Biochemist: Which surface of the target, a type 11 methyltransferase, does this nanobody cover?

The target sequence is: MEISKAAELIRFNFPDEIQLWADLGCGSGTFTYALATHLSANSTIYAMDLTSNQLVDSYANVSIEFIQSDFTSGIQLLPELHGVLMANSLHFMEDKRVFLSQLKMKLTSGRRQLLLVEYDTDNGNAWVPFPVSYSSLQKLMAIVGCIKLEKIGEMPSAYQGSMYAALISF

The starting nanobody is: EVQLQASGGGLVQPGGSLRLSCAASGITFSTYFMSWYRQAPGKQREVVATISGRGTTWYQDSVEGRFTISRDMAKNTVYLQMNSLKPEDTAVYFCNAKNESDLDLEYWGQGTQVTVSS

Here is the predicted structure of the unmutated complex.
Amino acid sequence: MEISKAAELIRFNFPDEIQLWADLGCGSGTFTYALATHLSANSTIYAMDLTSNQLVDSYANVSIEFIQSDFTSGIQLLPELHGVLMANSLHFMEDKRVFLSQLKMKLTSGRRQLLLVEYDTDNGNAWVPFPVSYSSLQKLMAIVGCIKLEKIGEMPSAYQGSMYAALISF
Amino acid sequence: EVQLQASGGGLVQPGGSLRLSCAASGITFSTYFMSWYRQAPGKQREVVATISGRGTTWYQDSVEGRFTISRDMAKNTVYLQMNSLKPEDTAVYFCNAKNESDLDLEYWGQGTQVTVSS
């Protein structure tokens, strides 16, 4: 996926002030850079992944700090955040409720936002072991608790029907 | 240009072993799932084994315990060790790479024939 397509998928009315965000499970950084195009200049993204990935340390005037860690435990290494991005990474967690409650506690500033990109399916497989459809996300967030959940984008996927982007405000 | 070069197929007797190799170029190897698929005559192509960039493996039930997928990060190469081969393992085997962040971004190697016959 091109950075520009990723950026369009996750587009919303981002705050016009300096932000601290994390990208949990950043992979090669496509969505890290997409997020950077939306954040105000001098914002910071903490990009976290288990593998040693080569990300640039600045994109679109946003600082990128790569952290090689398991995000399920490594979230404790992060400062208090305005937002979190999880693009195709939440589906690796079987018990999402406990993790999302921890993540909610790190979101203490500003609009307290979680931005998710996931496949709109509940059928798991070797590549997406614990999927979360948008309808399942609605049920999950009713248990975890949030102020607002909205689908902000969607796109077709040759892999599995469609992907969605959801914005959660706590 | 992304290339996946699969090799190691051949003719083997039942109970025998083969090791398939797939050398990848043009991708950031650690950010891709590497998989082996197979296609028997008249059947649909099916995934046999997958390994993540982190080394997490998955196997189709019919091959679990007999096949082992592994990867060498320094050589950008994925392997399939096939032991205790059966006639029903006869197929063309394909190497596949899927981006872990975008499963629509995928690449295929050319097939290598595995024939298990007495």

Structural biologist: Mostly loops. The binder's CDR1 lies against target S28, and its CDR2 against target L50 and A126. CDR and framework side chains meet target W127, while CDR3 reaches target M1, N88, Y119 and S157 to Y159. Numbering runs sequentially along each chain, without an antibody scheme. Every structure and binding outcome here comes from computation rather than experiment.

Biochemist: With T50S, would the binder hold the target more firmly?

Structural biologist: No, about as firmly as before, by prediction. In CDR2, T50 only grazes target A126 and W127. Serine drops a methyl group and hydrogen-bonds to W127, but with no net advantage, so threonine stays.

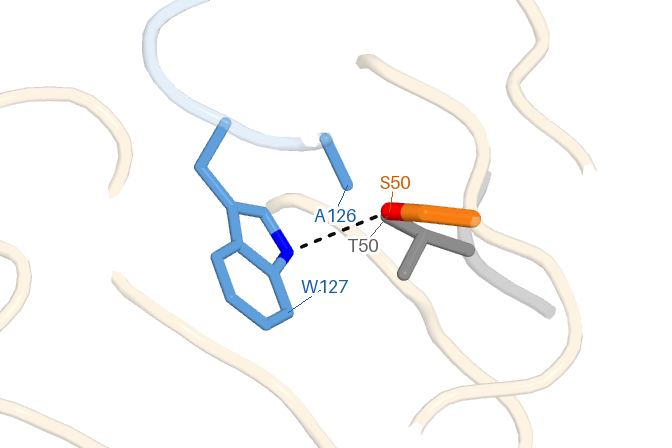
T50S beside target A126 and W127, with the old side chain gray, the new one orange and target residues blue. The close-ups each come from a single predicted structure, whose polar contacts are dashed; the description keeps to bonds found in a majority of the models.

Biochemist: What is the binding consequence of K98R?

Structural biologist: Reduced predicted binding. K98 in CDR3 rests against target W127, and the arginine variant has no dependable placement. The charge is the same, so perhaps the broader guanidinium group fits poorly. Lysine stays.

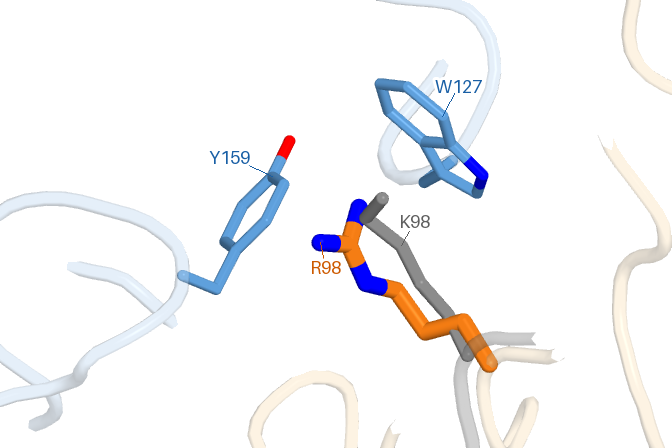
K98R with target W127 and Y159.

Biochemist: Is binding lost with L105G?

Structural biologist: Yes, predicted binding declines sharply. L105 in CDR3 only brushes target M1, yet the variant has no convincing bound arrangement. Contacts don't explain this; glycine may leave the loop too flexible. Leucine remains.

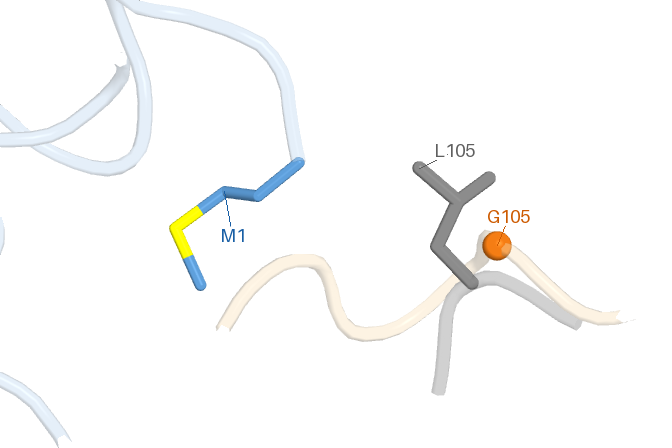
L105G with target M1.

Biochemist: Would S101N give a firmer hold?

Structural biologist: Yes, a firmer one is predicted. This CDR3 position keeps its backbone hydrogen bond to target N88, and asparagine adds bonds to the backbone of target G25 and A87. Its amide probably reaches partners that serine cannot. This variant becomes the parent sequence, on which later replacements are made and judged.

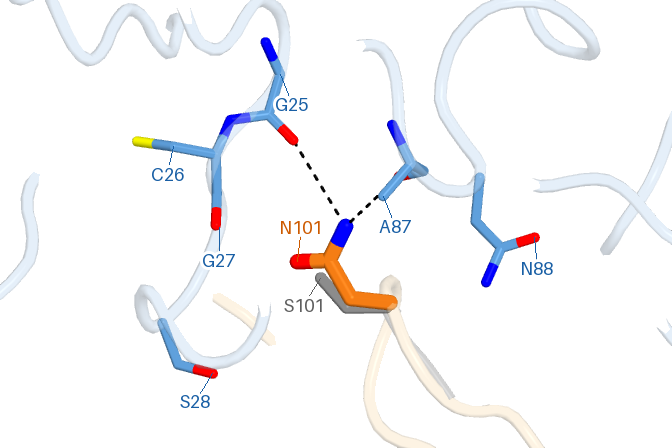
S101N with target G25 to S28, A87 and N88.

Biochemist: Summarise what F33W does to binding.

Structural biologist: Greatly reduced binding is predicted. F33 in CDR1 sits against target F92 and W127, whereas the tryptophan variant cannot be placed reliably. The double ring may be too large for that aromatic patch, and the parent sequence keeps phenylalanine.

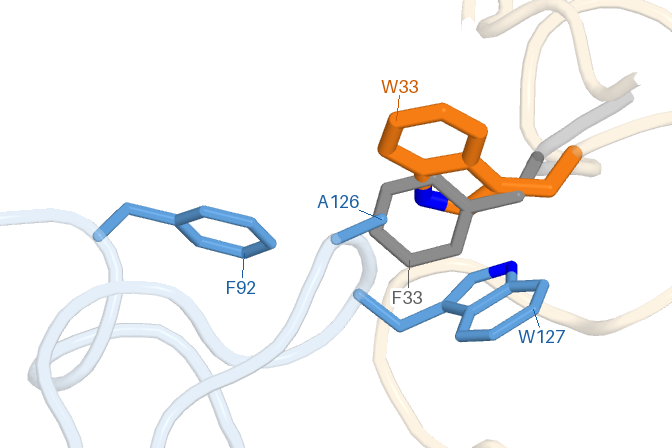
F33W with target F92, A126 and W127.

Biochemist: Does L103W cost any binding?

Structural biologist: Yes, computed binding falls steeply. L103 in CDR3 nestles among target Y119, W127 and Y159, with its backbone hydrogen-bonded to Y119. No trustworthy complex emerges with tryptophan, which plausibly overfills the space between those rings. Leucine stays.

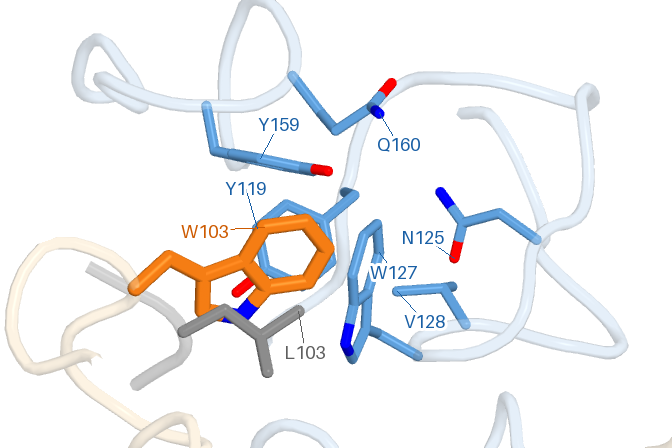
L103W with target Y119, W127, V128 and Y159.

Biochemist: Would the binder grip more firmly with R54V?

Structural biologist: Yes, more firmly in the prediction. Both side chains at this CDR2 position touch target L50, and compact, nonpolar valine may suit that leucine better than a long, charged arginine. Binder S30 also trades its backbone hydrogen bond to target T51 for a bond to target N53, so the cause is uncertain. R54V joins the parent sequence.

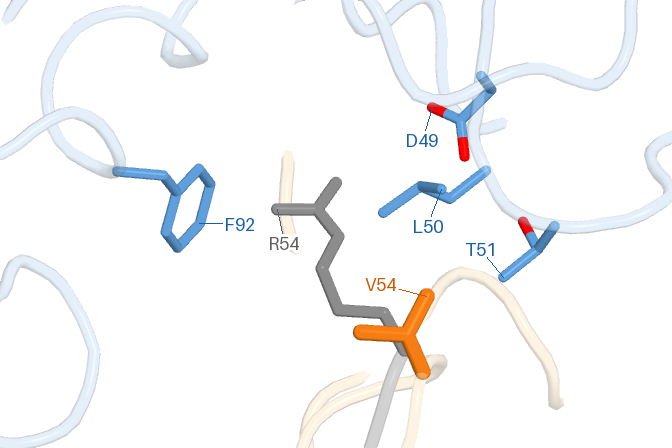
R54V with target D49, L50, T51 and F92.

Biochemist: How would you sum up D102T?

Structural biologist: Much weaker predicted binding. D102 in CDR3 lies against target M1 and hydrogen-bonds to its backbone; with threonine, the binder's position becomes uncertain. A carboxylate may suit the target's amino terminus better than a neutral, branched side chain. Aspartate remains.

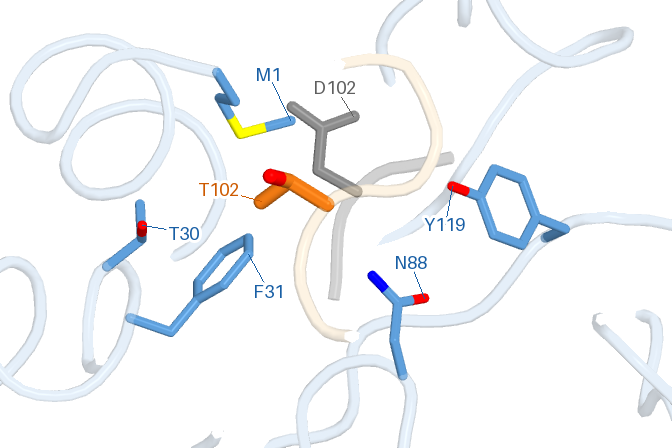
D102T with target M1, T30, F31, N88 and Y119.

Biochemist: Is binding lost with N101F?

Structural biologist: Yes, a large decline is predicted, with no reliable bound structure. Phenylalanine cannot make the side-chain hydrogen bonds that binder N101 offers the backbone of target G25 and A87, and its ring probably crowds that site. Asparagine is retained.

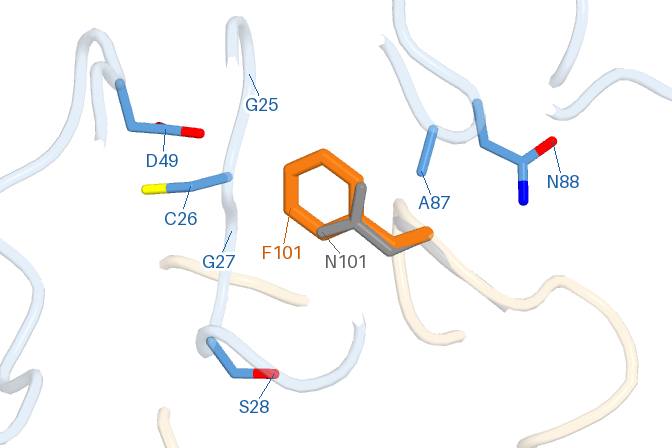
N101F laid onto the earlier design's pose, with target G25 to S28, A87 and N88.

Biochemist: With S35D, would the hold be firmer?

Structural biologist: Yes, the modelled hold is firmer. S35 in CDR1 hydrogen-bonds to target W127. Aspartate, a good acceptor for an indole NH, keeps that bond and also presses against the tryptophan. Elsewhere, binder V54 gains contact with target T51, and binder N99 bonds to target S28. Binder S30 regains its backbone bond to target T51 but loses its packing there and its bond to target N53. The benefit may therefore be spread across the interface. S35D is carried forward.

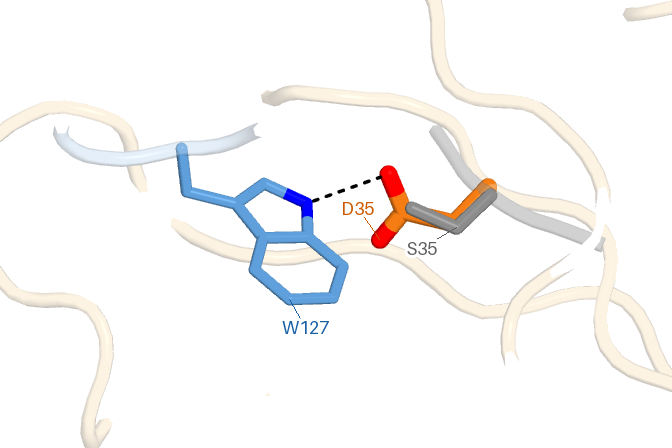
S35D with target W127.

Biochemist: What does F33L mean for binding?

Structural biologist: Greatly reduced binding, by prediction. Leucine still touches target W127 but no longer target F92. Binder T50 also loses contact with W127, and binder S30 its backbone bond to target T51. Since tryptophan fares badly too, phenylalanine's particular size and flat shape seem to matter, and it stays.

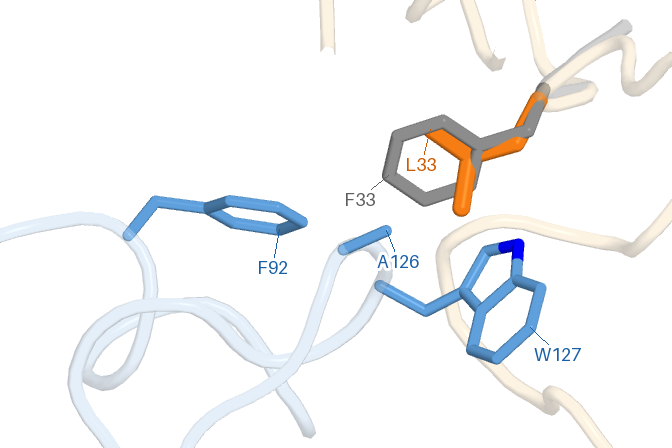
F33L with target F92, A126 and W127.

Biochemist: Does binding drop with D102E?

Structural biologist: Yes, it is predicted to decline. Glutamate keeps both the packing and the hydrogen bond with target M1. However, binder S30 loses its bond to the backbone of target S52 while gaining contact with target T51, and binder N99 loses its bond to target S28. The extra methylene may shift the binder's seating, so charge alone seems insufficient. Aspartate is kept.

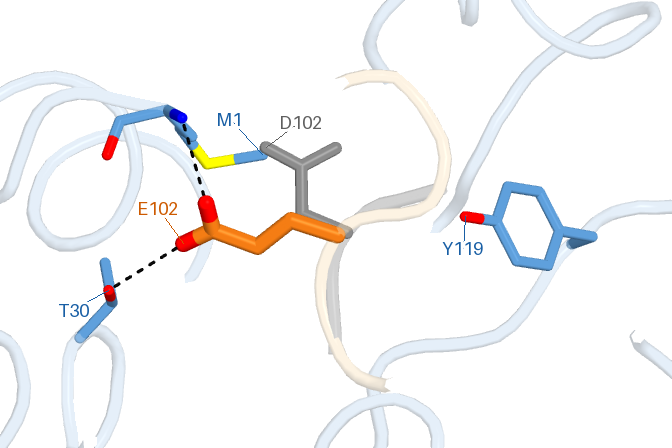
D102E with target M1, T30 and Y119.

Biochemist: Would the W58Y variant hold on more firmly?

Structural biologist: No, it is expected to hold about as firmly. Either ring at this CDR2 position covers target A126, which suggests some latitude in aromatic size. A new contact between binder T28 and target N53 brings no clear gain, and the parent sequence is unchanged.

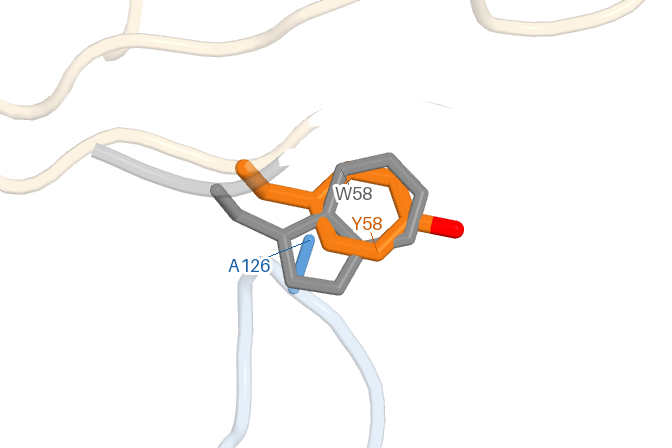
W58Y with target A126.

Biochemist: Summarise the effect of L103S.

Structural biologist: Sharply reduced predicted binding, without a well-defined complex. Small, polar serine probably leaves a gap where leucine meets target Y119, W127 and Y159. Together with the tryptophan result, that points to a medium-sized hydrophobic side chain, and leucine remains.

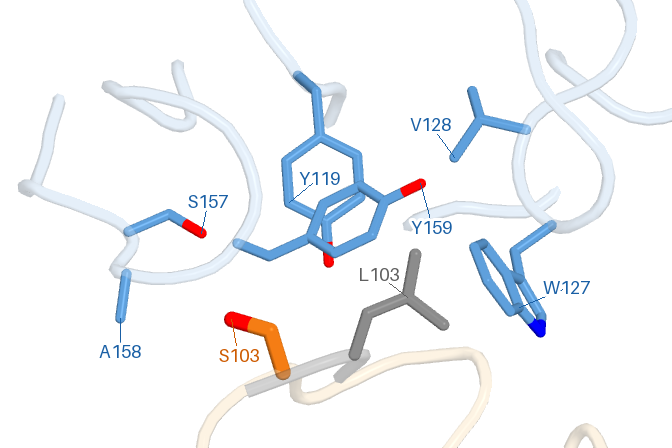
L103S laid onto the earlier design's pose, with target Y119, W127 and Y159.

Biochemist: Is binding lost with D35F?

Structural biologist: Yes, computed binding falls a long way. Phenylalanine touches target W127 but gives up the hydrogen bond, and binder Y37 and K98 both lose contact with that tryptophan. Binder S30 also exchanges its bond to target S52 for one to target N53 and contact with target T51. The bulky ring seems to disrupt the arrangement around W127. Aspartate stays.

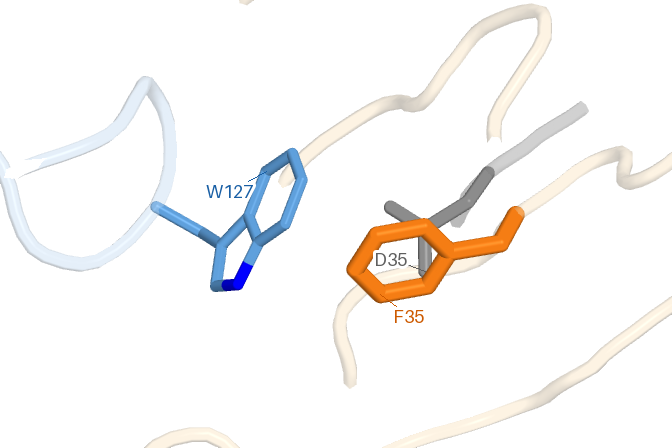
D35F with target W127.

Biochemist: Which design comes out best overall?

Structural biologist: S35D+R54V+S101N, which has a confidently modelled interface and far better predicted binding than the start.

Its sequence is: EVQLQASGGGLVQPGGSLRLSCAASGITFSTYFMDWYRQAPGKQREVVATISGVGTTWYQDSVEGRFTISRDMAKNTVYLQMNSLKPEDTAVYFCNAKNENDLDLEYWGQGTQVTVSS

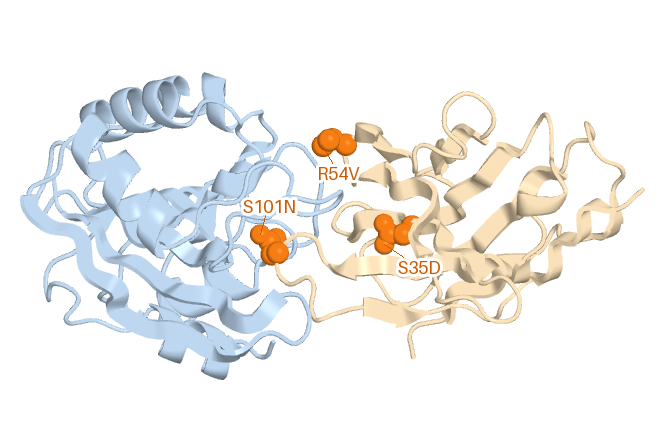
The whole final complex, with the target pale blue, the binder pale orange and the side chains of S35D+R54V+S101N as orange spheres.

Biochemist: So what does this target want from a binder?

Structural biologist: The predictions favor a close fit around target W127, supplied by binder F33, D35, Y37, V47, T50, K98 and L103. Among the binder side chains tried, they prefer phenylalanine at 33, which also reaches target F92, a small hydrogen-bond acceptor at 35, lysine at 98 and leucine at 103.

They also favor polar CDR3 residues that meet the target's backbone: asparagine at 101 for target G25, G27 and A87, and aspartate at 102 for target M1. Binder D104 bonds to target S157 to Y159, though no variant tests it. In CDR2, valine at 54 is preferred to arginine beside target L50, while serine at 50 and tyrosine at 58 are tolerated.

The predictions argue against added aromatic bulk at binder positions 33, 35, 101 and 103, and against shrinking to leucine at 33, serine at 103 or glycine at 105. Threonine at 102 is also disfavored, and even the charge-preserving K98R and D102E weaken predicted binding, so shape and reach appear to count alongside chemistry.